A helical minibinder against an ArsR-type helix-turn-helix protein

The starting design was a 70-residue minibinder that laid two helices against an HTH arsR-type domain-containing protein from Nocardiaceae. The target sequence may represent just one domain of that protein.

Target: MSELKALTHPIRLRLLYALRANKSMTATQLGDLVDESPASVSYHLRKLAEHGFVKEVENGSDKRQRWWSEANEEGFSWSENDFSDSPESLSVAKASKDSWLAHQWSRLRDFDRTSESWGHGWVSAAFSSDDVLRLTAEETKEMGTEMRAVIDKWRRHGENATSGEREHVMVLMHGFPTTP

Starting design: GLLEELRFARRLLREHEIEYAQLEEMRAEARAEGSADAKEMVVDLEGYMAEFATNITEYRQEIRELEAAL

In silico complex, binder last:
Amino acid sequence: MSELKALTHPIRLRLLYALRANKSMTATQLGDLVDESPASVSYHLRKLAEHGFVKEVENGSDKRQRWWSEANEEGFSWSENDFSDSPESLSVAKASKDSWLAHQWSRLRDFDRTSESWGHGWVSAAFSSDDVLRLTAEETKEMGTEMRAVIDKWRRHGENATSGEREHVMVLMHGFPTTP
Amino acid sequence: GLLEELRFARRLLREHEIEYAQLEEMRAEARAEGSADAKEMVVDLEGYMAEFATNITEYRQEIRELEAAL
């Protein structure tokens, strides 16, 4: 129950995304990236670690410098079915998902509002799309698996690249039944 | 070598001193807010500050020892 509440804090979601995009980082590096003090970052990382979302790792030869990583390489994905064992667990899961969705929406809107500062190359490369498909539930699961594989391919590509001006690219993916 | 160790220890000390001051500010802000979540945060921060104070003391001693070895 408290594990899910830990994810409702906007700073903690930003820290998780930063660690997902990078293998490991110090609190100072994360603070520079998410525009937070190292103390604030350290506090939130320790709260996330208490709930198993992040862990300290060794990076380099000096153990006195603390490095952080996501605890699970696959990260965390959101499903209400994983938390439907009790009314209380489901209620917390819904509140946490609302925060997660609000965070995603705000990041997309921030790009839209600040797109000129990124320049024509990035604005042209950015993509937004929506579609409505006719699928079964099983076909929807299969499509989701294929989409995850594409993301994993590009994650590995970015991790292995030795050149080029790289930015953090956020990708939001949602597939669900609806009425048009 | 010893000079590289001394530079690294001094950097760590400075970073810890800065973070300790930030923790003090965070504690003051949480005390002023006074909510249940903020009160829990104060307790957490006090524990973290005690840990940092211990580390700062240890780094200062390490630096004195490295300086004496040069």

The binder's first helix ran across target Pro38, Ala39, Ser40, Ser42 and Tyr43, all helical, and reached target Asp62 and Arg64 in a loop. Its second helix also lay against target Tyr43, and paired acidic side chains with target Lys5, Arg46, Lys47, Arg64 and Arg66. However plausible, all structures and binding effects described here were computed, not measured.

Each mutant was made from the template, meaning the best design so far, and compared with it. The starting design was the first template. Edits always refer to the binder, as do residues not marked as the target's.

1. The first mutant combined A9E and D44N. Ala9, in the first helix, had only grazed target Arg64, while Asp44, in the second, had rested against target Tyr43 and formed a salt bridge with target Lys47. Against the template, the pair likely lost on predicted binding. No reliable bound structure emerged. Removing the charge that faced Lys47 was a possible cause, but the two edits could not be separated.

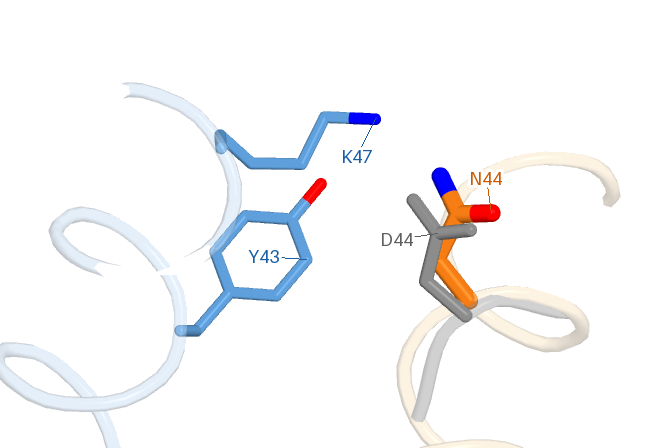
D44N near target Tyr43 and Lys47, with the mutant laid onto the template's pose; in close-ups the old side chain is gray, the new one orange and target residues blue. Only one of the repeated predictions is pictured each time, with dashes for its possible hydrogen bonds; only those that persist from model to model count as bonds in the text.

2. D44Y alone replaced the same aspartate, the partner of target Tyr43 and Lys47, with a neutral aromatic residue. With this edit, the binder was predicted to hold the target less tightly. Its placement became uncertain, which suggested that a large ring could not stand in for a compact carboxylate beside the lysine.

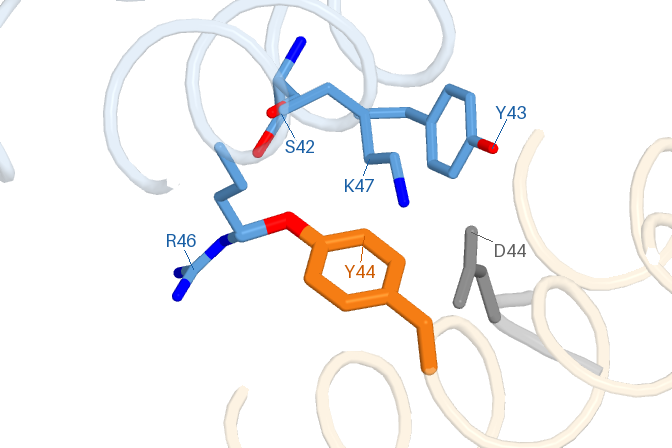
D44Y with target Ser42, Tyr43, Arg46 and Lys47.

3. E5N and F52S altered two peripheral residues: Glu5 had no lasting contact with the target, and Phe52 only brushed target Arg46. The mutant bound worse in the prediction. It could not be placed with confidence, and the original contacts did not explain the loss.

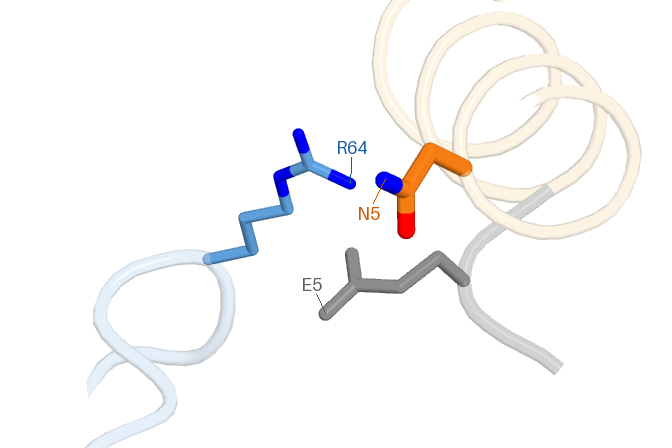
E5N with target Arg64.

4. E62R reversed the charge of Glu62, which had formed a salt bridge from the second helix to target Arg64. The edit was expected to lose to the template on binding. No dependable pose was found, but replacing an attractive pair with two neighboring arginines would plausibly introduce repulsion.

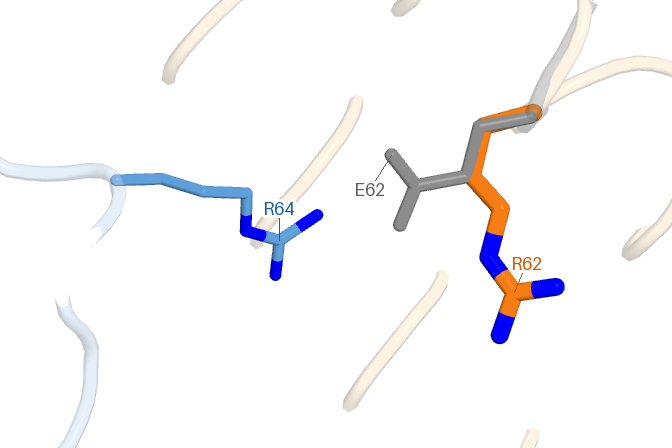
E62R near target Arg64, with the mutant laid onto the template's pose.

5. M26V shortened a first-helix methionine that had lain across target Ala39, Ser40 and Tyr43. With valine, the modelled binder appeared to bind less tightly. Its new contacts were unresolved. Valine probably lacked the reach to cover this patch, and its β-branched shape is also less suited to a helix.

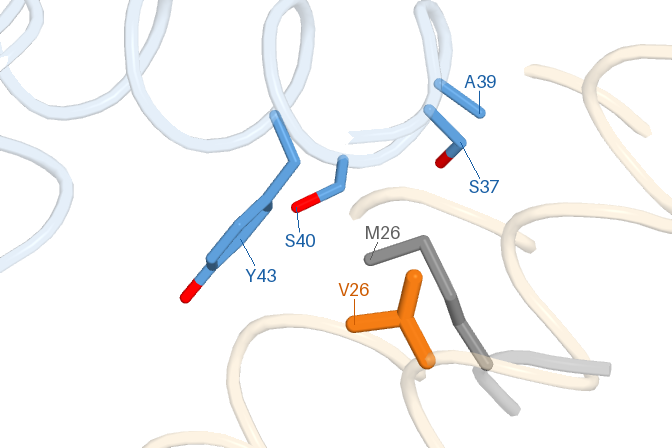
M26V with target Ser37, Ala39, Ser40 and Tyr43.

6. D37T and E51W removed two acids from the second helix. Asp37 had paired with target Lys5, and Glu51 with target Arg46 and Arg66. The double mutant was computed to bind worse. It had no well-defined position on the target, and the loss of either charge could have contributed.

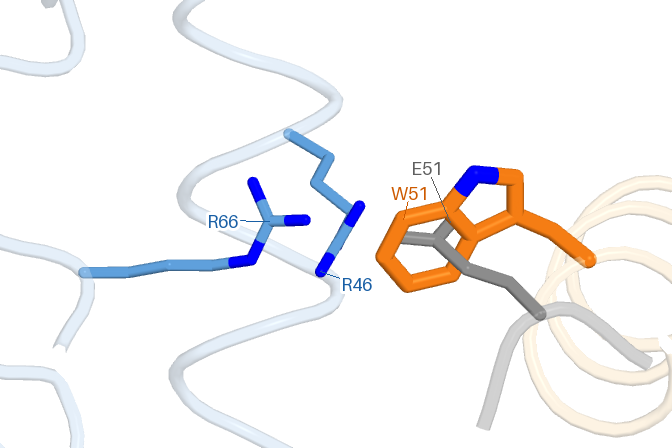
E51W with target Arg46 and Arg66.

7. D37V changed only the aspartate that had paired with target Lys5. Predicted binding fell behind that of the template. Although the bound arrangement was uncertain, valine cannot form a salt bridge, so a lost attraction was a reasonable explanation. It would apply to the earlier threonine as well.

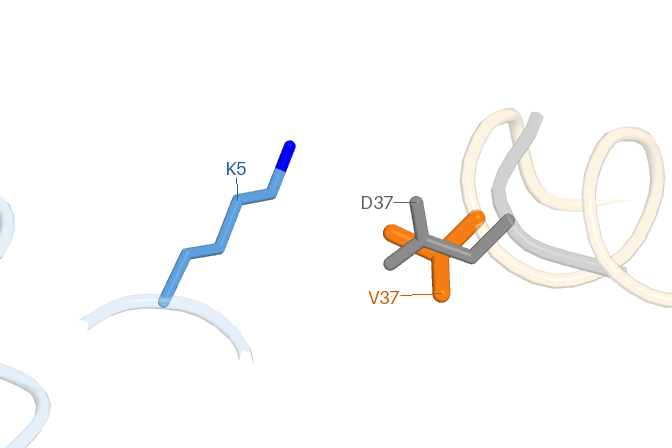
D37V with target Lys5.

8. L12F and E19S both lay in the first helix. Leu12 had leaned on target Arg64, while Glu19 had contacted target Pro38 and Ala39 and hydrogen-bonded to target Ser42. With both edits, the binder was predicted to bind about as tightly, and the template was retained. Phe12 still met Arg64, but Ser19 only skimmed Ala39. Elsewhere, Tyr48 gained contact with target Ser42, and Glu51 lost its bridge to target Arg66. The lost interactions were apparently either dispensable or offset by other changes.

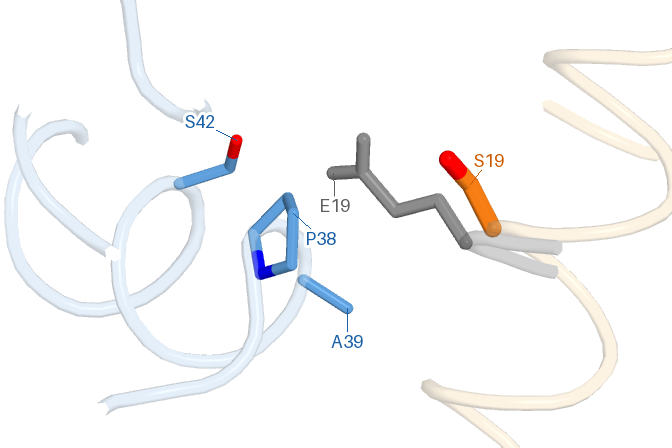
E19S with target Pro38, Ala39 and Ser42.

9. E51W, now on its own, put tryptophan in place of the glutamate that bridged target Arg46 and Arg66. This mutant bound worse in the calculation. No trustworthy pose resulted. Since mutant 8 had tolerated losing the Arg66 bridge, the cost may have come from losing the Arg46 pairing too, or from the bulk of the indole ring.

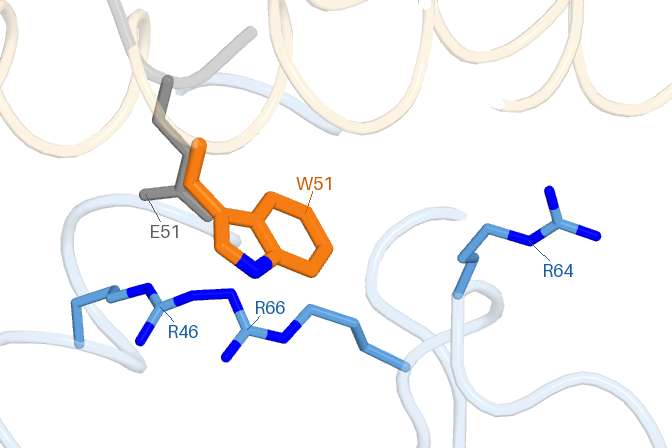
E51W with target Arg46, Arg64 and Arg66.

10. M26I and E62D each preserved chemical character while changing shape. Met26 had covered target Ala39, Ser40 and Tyr43, and Glu62 had paired with target Arg64. Against the template, the combination likely lost on computed binding. The complex was poorly defined. Both replacements have less reach than the originals, which could have mattered at either site.

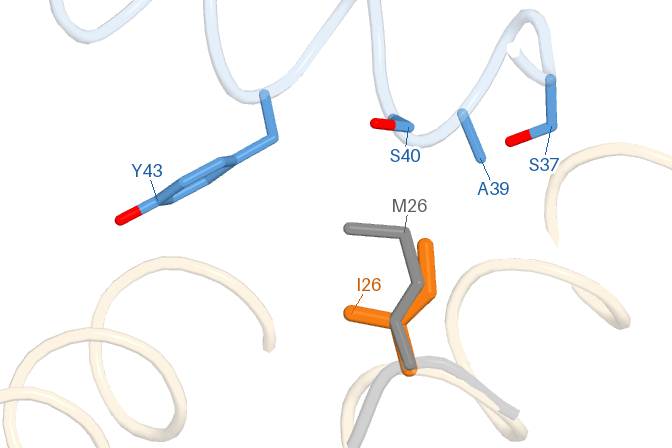
M26I with target Ser37, Ala39, Ser40 and Tyr43.

11. M26S and M41V replaced two methionines, one on each helix, that had both touched target Tyr43. With these edits, the binder was expected to bind less tightly. No firm placement was obtained. The smaller side chains presumably left the tyrosine less well covered, in keeping with the other Met26 mutants, although each edit's share was unknown.

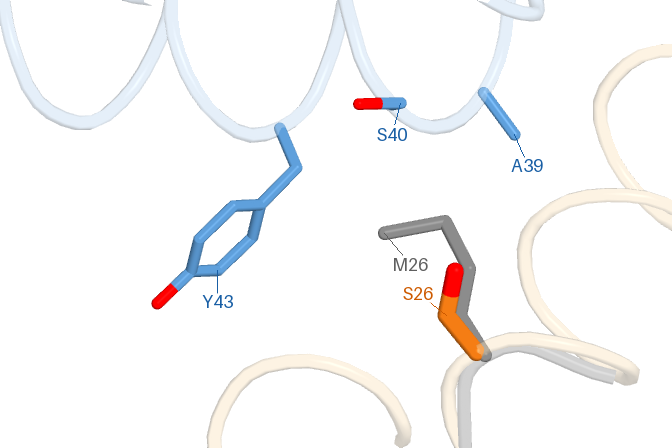
M26S near target Ala39, Ser40 and Tyr43, with the mutant laid onto the template's pose.

12. E5Y and D44K changed Glu5, which had no regular partner on the target, and Asp44, which had met target Tyr43 and Lys47. The mutant was predicted to bind worse. Its contacts could not be assigned. A lysine facing Lys47 would be unfavorable, and the missing negative charge was a plausible common cause for the asparagine, tyrosine and lysine mutants at position 44.

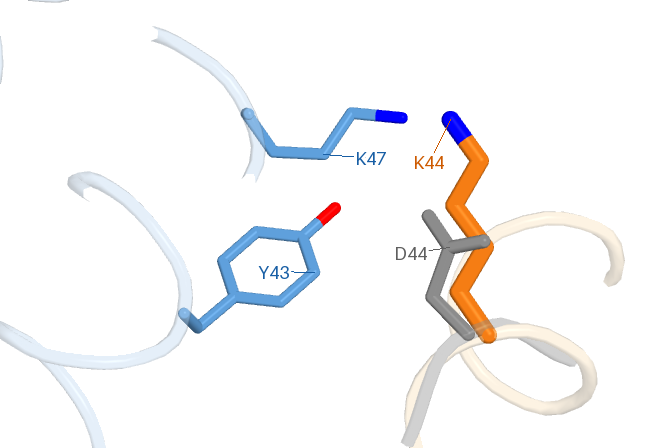
D44K near target Tyr43 and Lys47, with the mutant laid onto the template's pose.

13. E29A trimmed a first-helix glutamate that had made no persistent contact with the target. Against the template, it won on predicted binding by a large margin and was carried forward. Ala29 made no steady contact either, but the interface shifted at the target loop. Phe8 and Leu12 left target Arg64, Leu12 settled against target Asp62 and Gln65, and Asn55 came to rest on Arg64. Direct contacts at position 29 did not explain the gain. Alanine favors helix formation, so an indirect effect on the binder's shape or stability was possible.

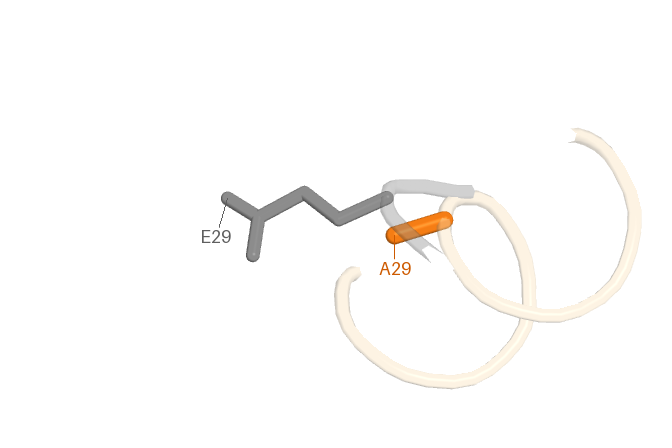
E29A, with no target residue near enough to be drawn.

14. A9K and Y48M were added to the template carrying Ala29. Here Ala9 had no stable target contact, and Tyr48 lay against target Tyr43 and Arg46. With the pair, the modelled binder appeared to bind more tightly, and it became the template. Lys9 formed a salt bridge with target Asp62, though it also approached the like charge of target Arg64. Met48 kept the tyrosine's partners and added target Ser42. The new ion pair, the fit of a flexible side chain, or both could have accounted for the improvement.

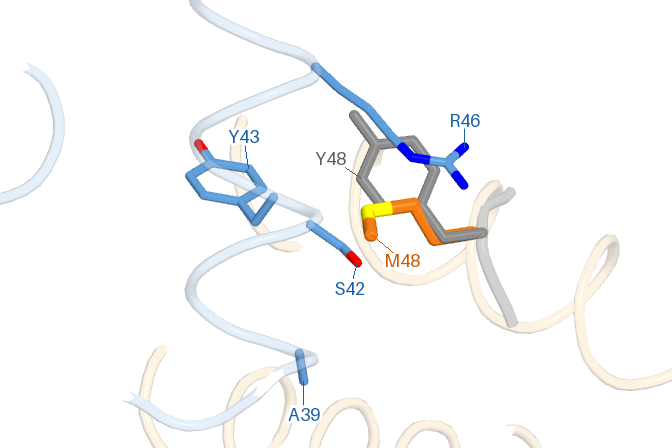
Y48M with target Ala39, Ser42, Tyr43 and Arg46.

15. D44F and E58Y exchanged two second-helix acids for aromatic residues. Asp44 had touched target Tyr43 and paired with target Lys47, while lying near the like charge of target Glu50. Glu58 had paired with target Arg64. The mutant was computed to bind far worse and was set aside. No credible pose remained. Losing two salt bridges probably outweighed any relief of repulsion from Glu50, though neither edit could be blamed alone.

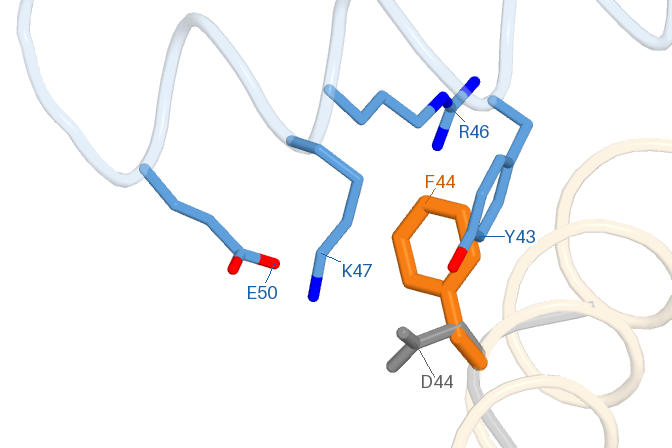
D44F near target Tyr43, Arg46, Lys47 and Glu50, with the mutant laid onto the template's pose.

16. L45I moved the branch point of a second-helix side chain that had rested on target Tyr43. Against the template, it likely tied on predicted binding, and it was not kept. Ile45 made only glancing contact with the tyrosine, suggesting that close packing from this position mattered little.

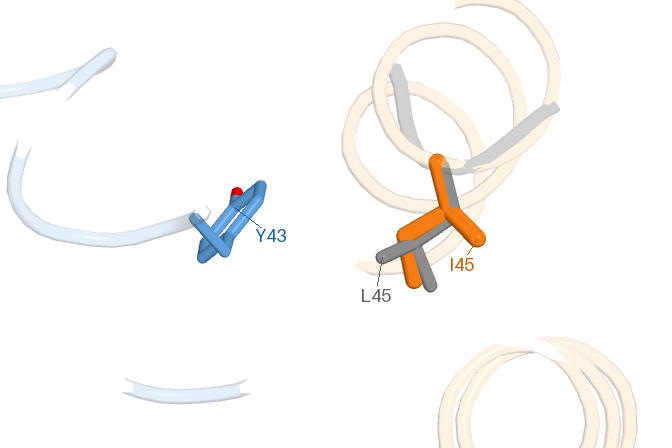
L45I with target Tyr43.

The best design overall was mutant 14, which carried A9K, E29A and Y48M. It was predicted to bind far better than the starting design, and its interface was modelled with confidence.

Final design: GLLEELRFKRRLLREHEIEYAQLEEMRAAARAEGSADAKEMVVDLEGMMAEFATNITEYRQEIRELEAAL

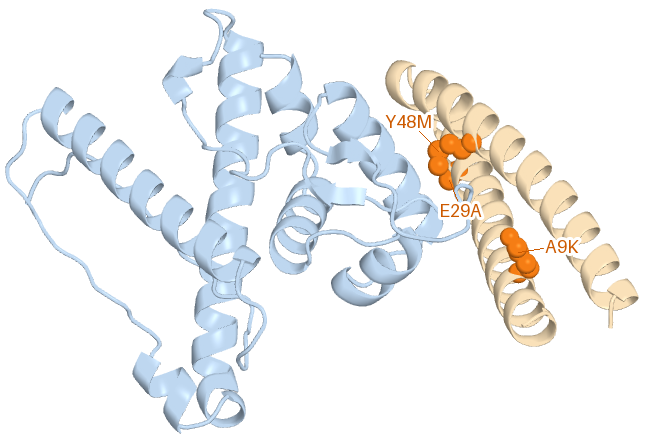
The whole final complex, with the target pale blue, the binder pale orange and the side chains that differ from the start shown as orange spheres.

For this target, the predictions favored a binder that met its basic side chains with acids along the second helix. Single edits supported Asp44 opposite target Lys47, Glu51 opposite target Arg46 and Arg66, and Glu62 opposite target Arg64, which Glu58 also engaged. Asp37 was preferred to valine in the starting design, although its bridge to target Lys5 was not among the final contacts.

On the target's helical patch from Ala39 to Tyr43, the favored design used long, flexible, nonpolar side chains. Met26 had the clearest support, and Met41, Leu45 and Met48 joined it around Tyr43. Leu23 covered Ala39, while Gln22 and Glu19 supplied hydrogen bonds to the Ala39 backbone and to target Ser42, respectively. At the loop, Phe8, Lys9, Leu12 and Tyr59 gathered around target Asp62, with Lys9 and Met48 supported only as a pair. Away from the contact surface, alanine was strongly favored over glutamate at position 29. The predictions tolerated L45I and the combination of L12F and E19S, but argued against shortening Met26 or replacing the second helix's paired acids at positions 44, 51 and 62 with the aromatic or basic residues tried there.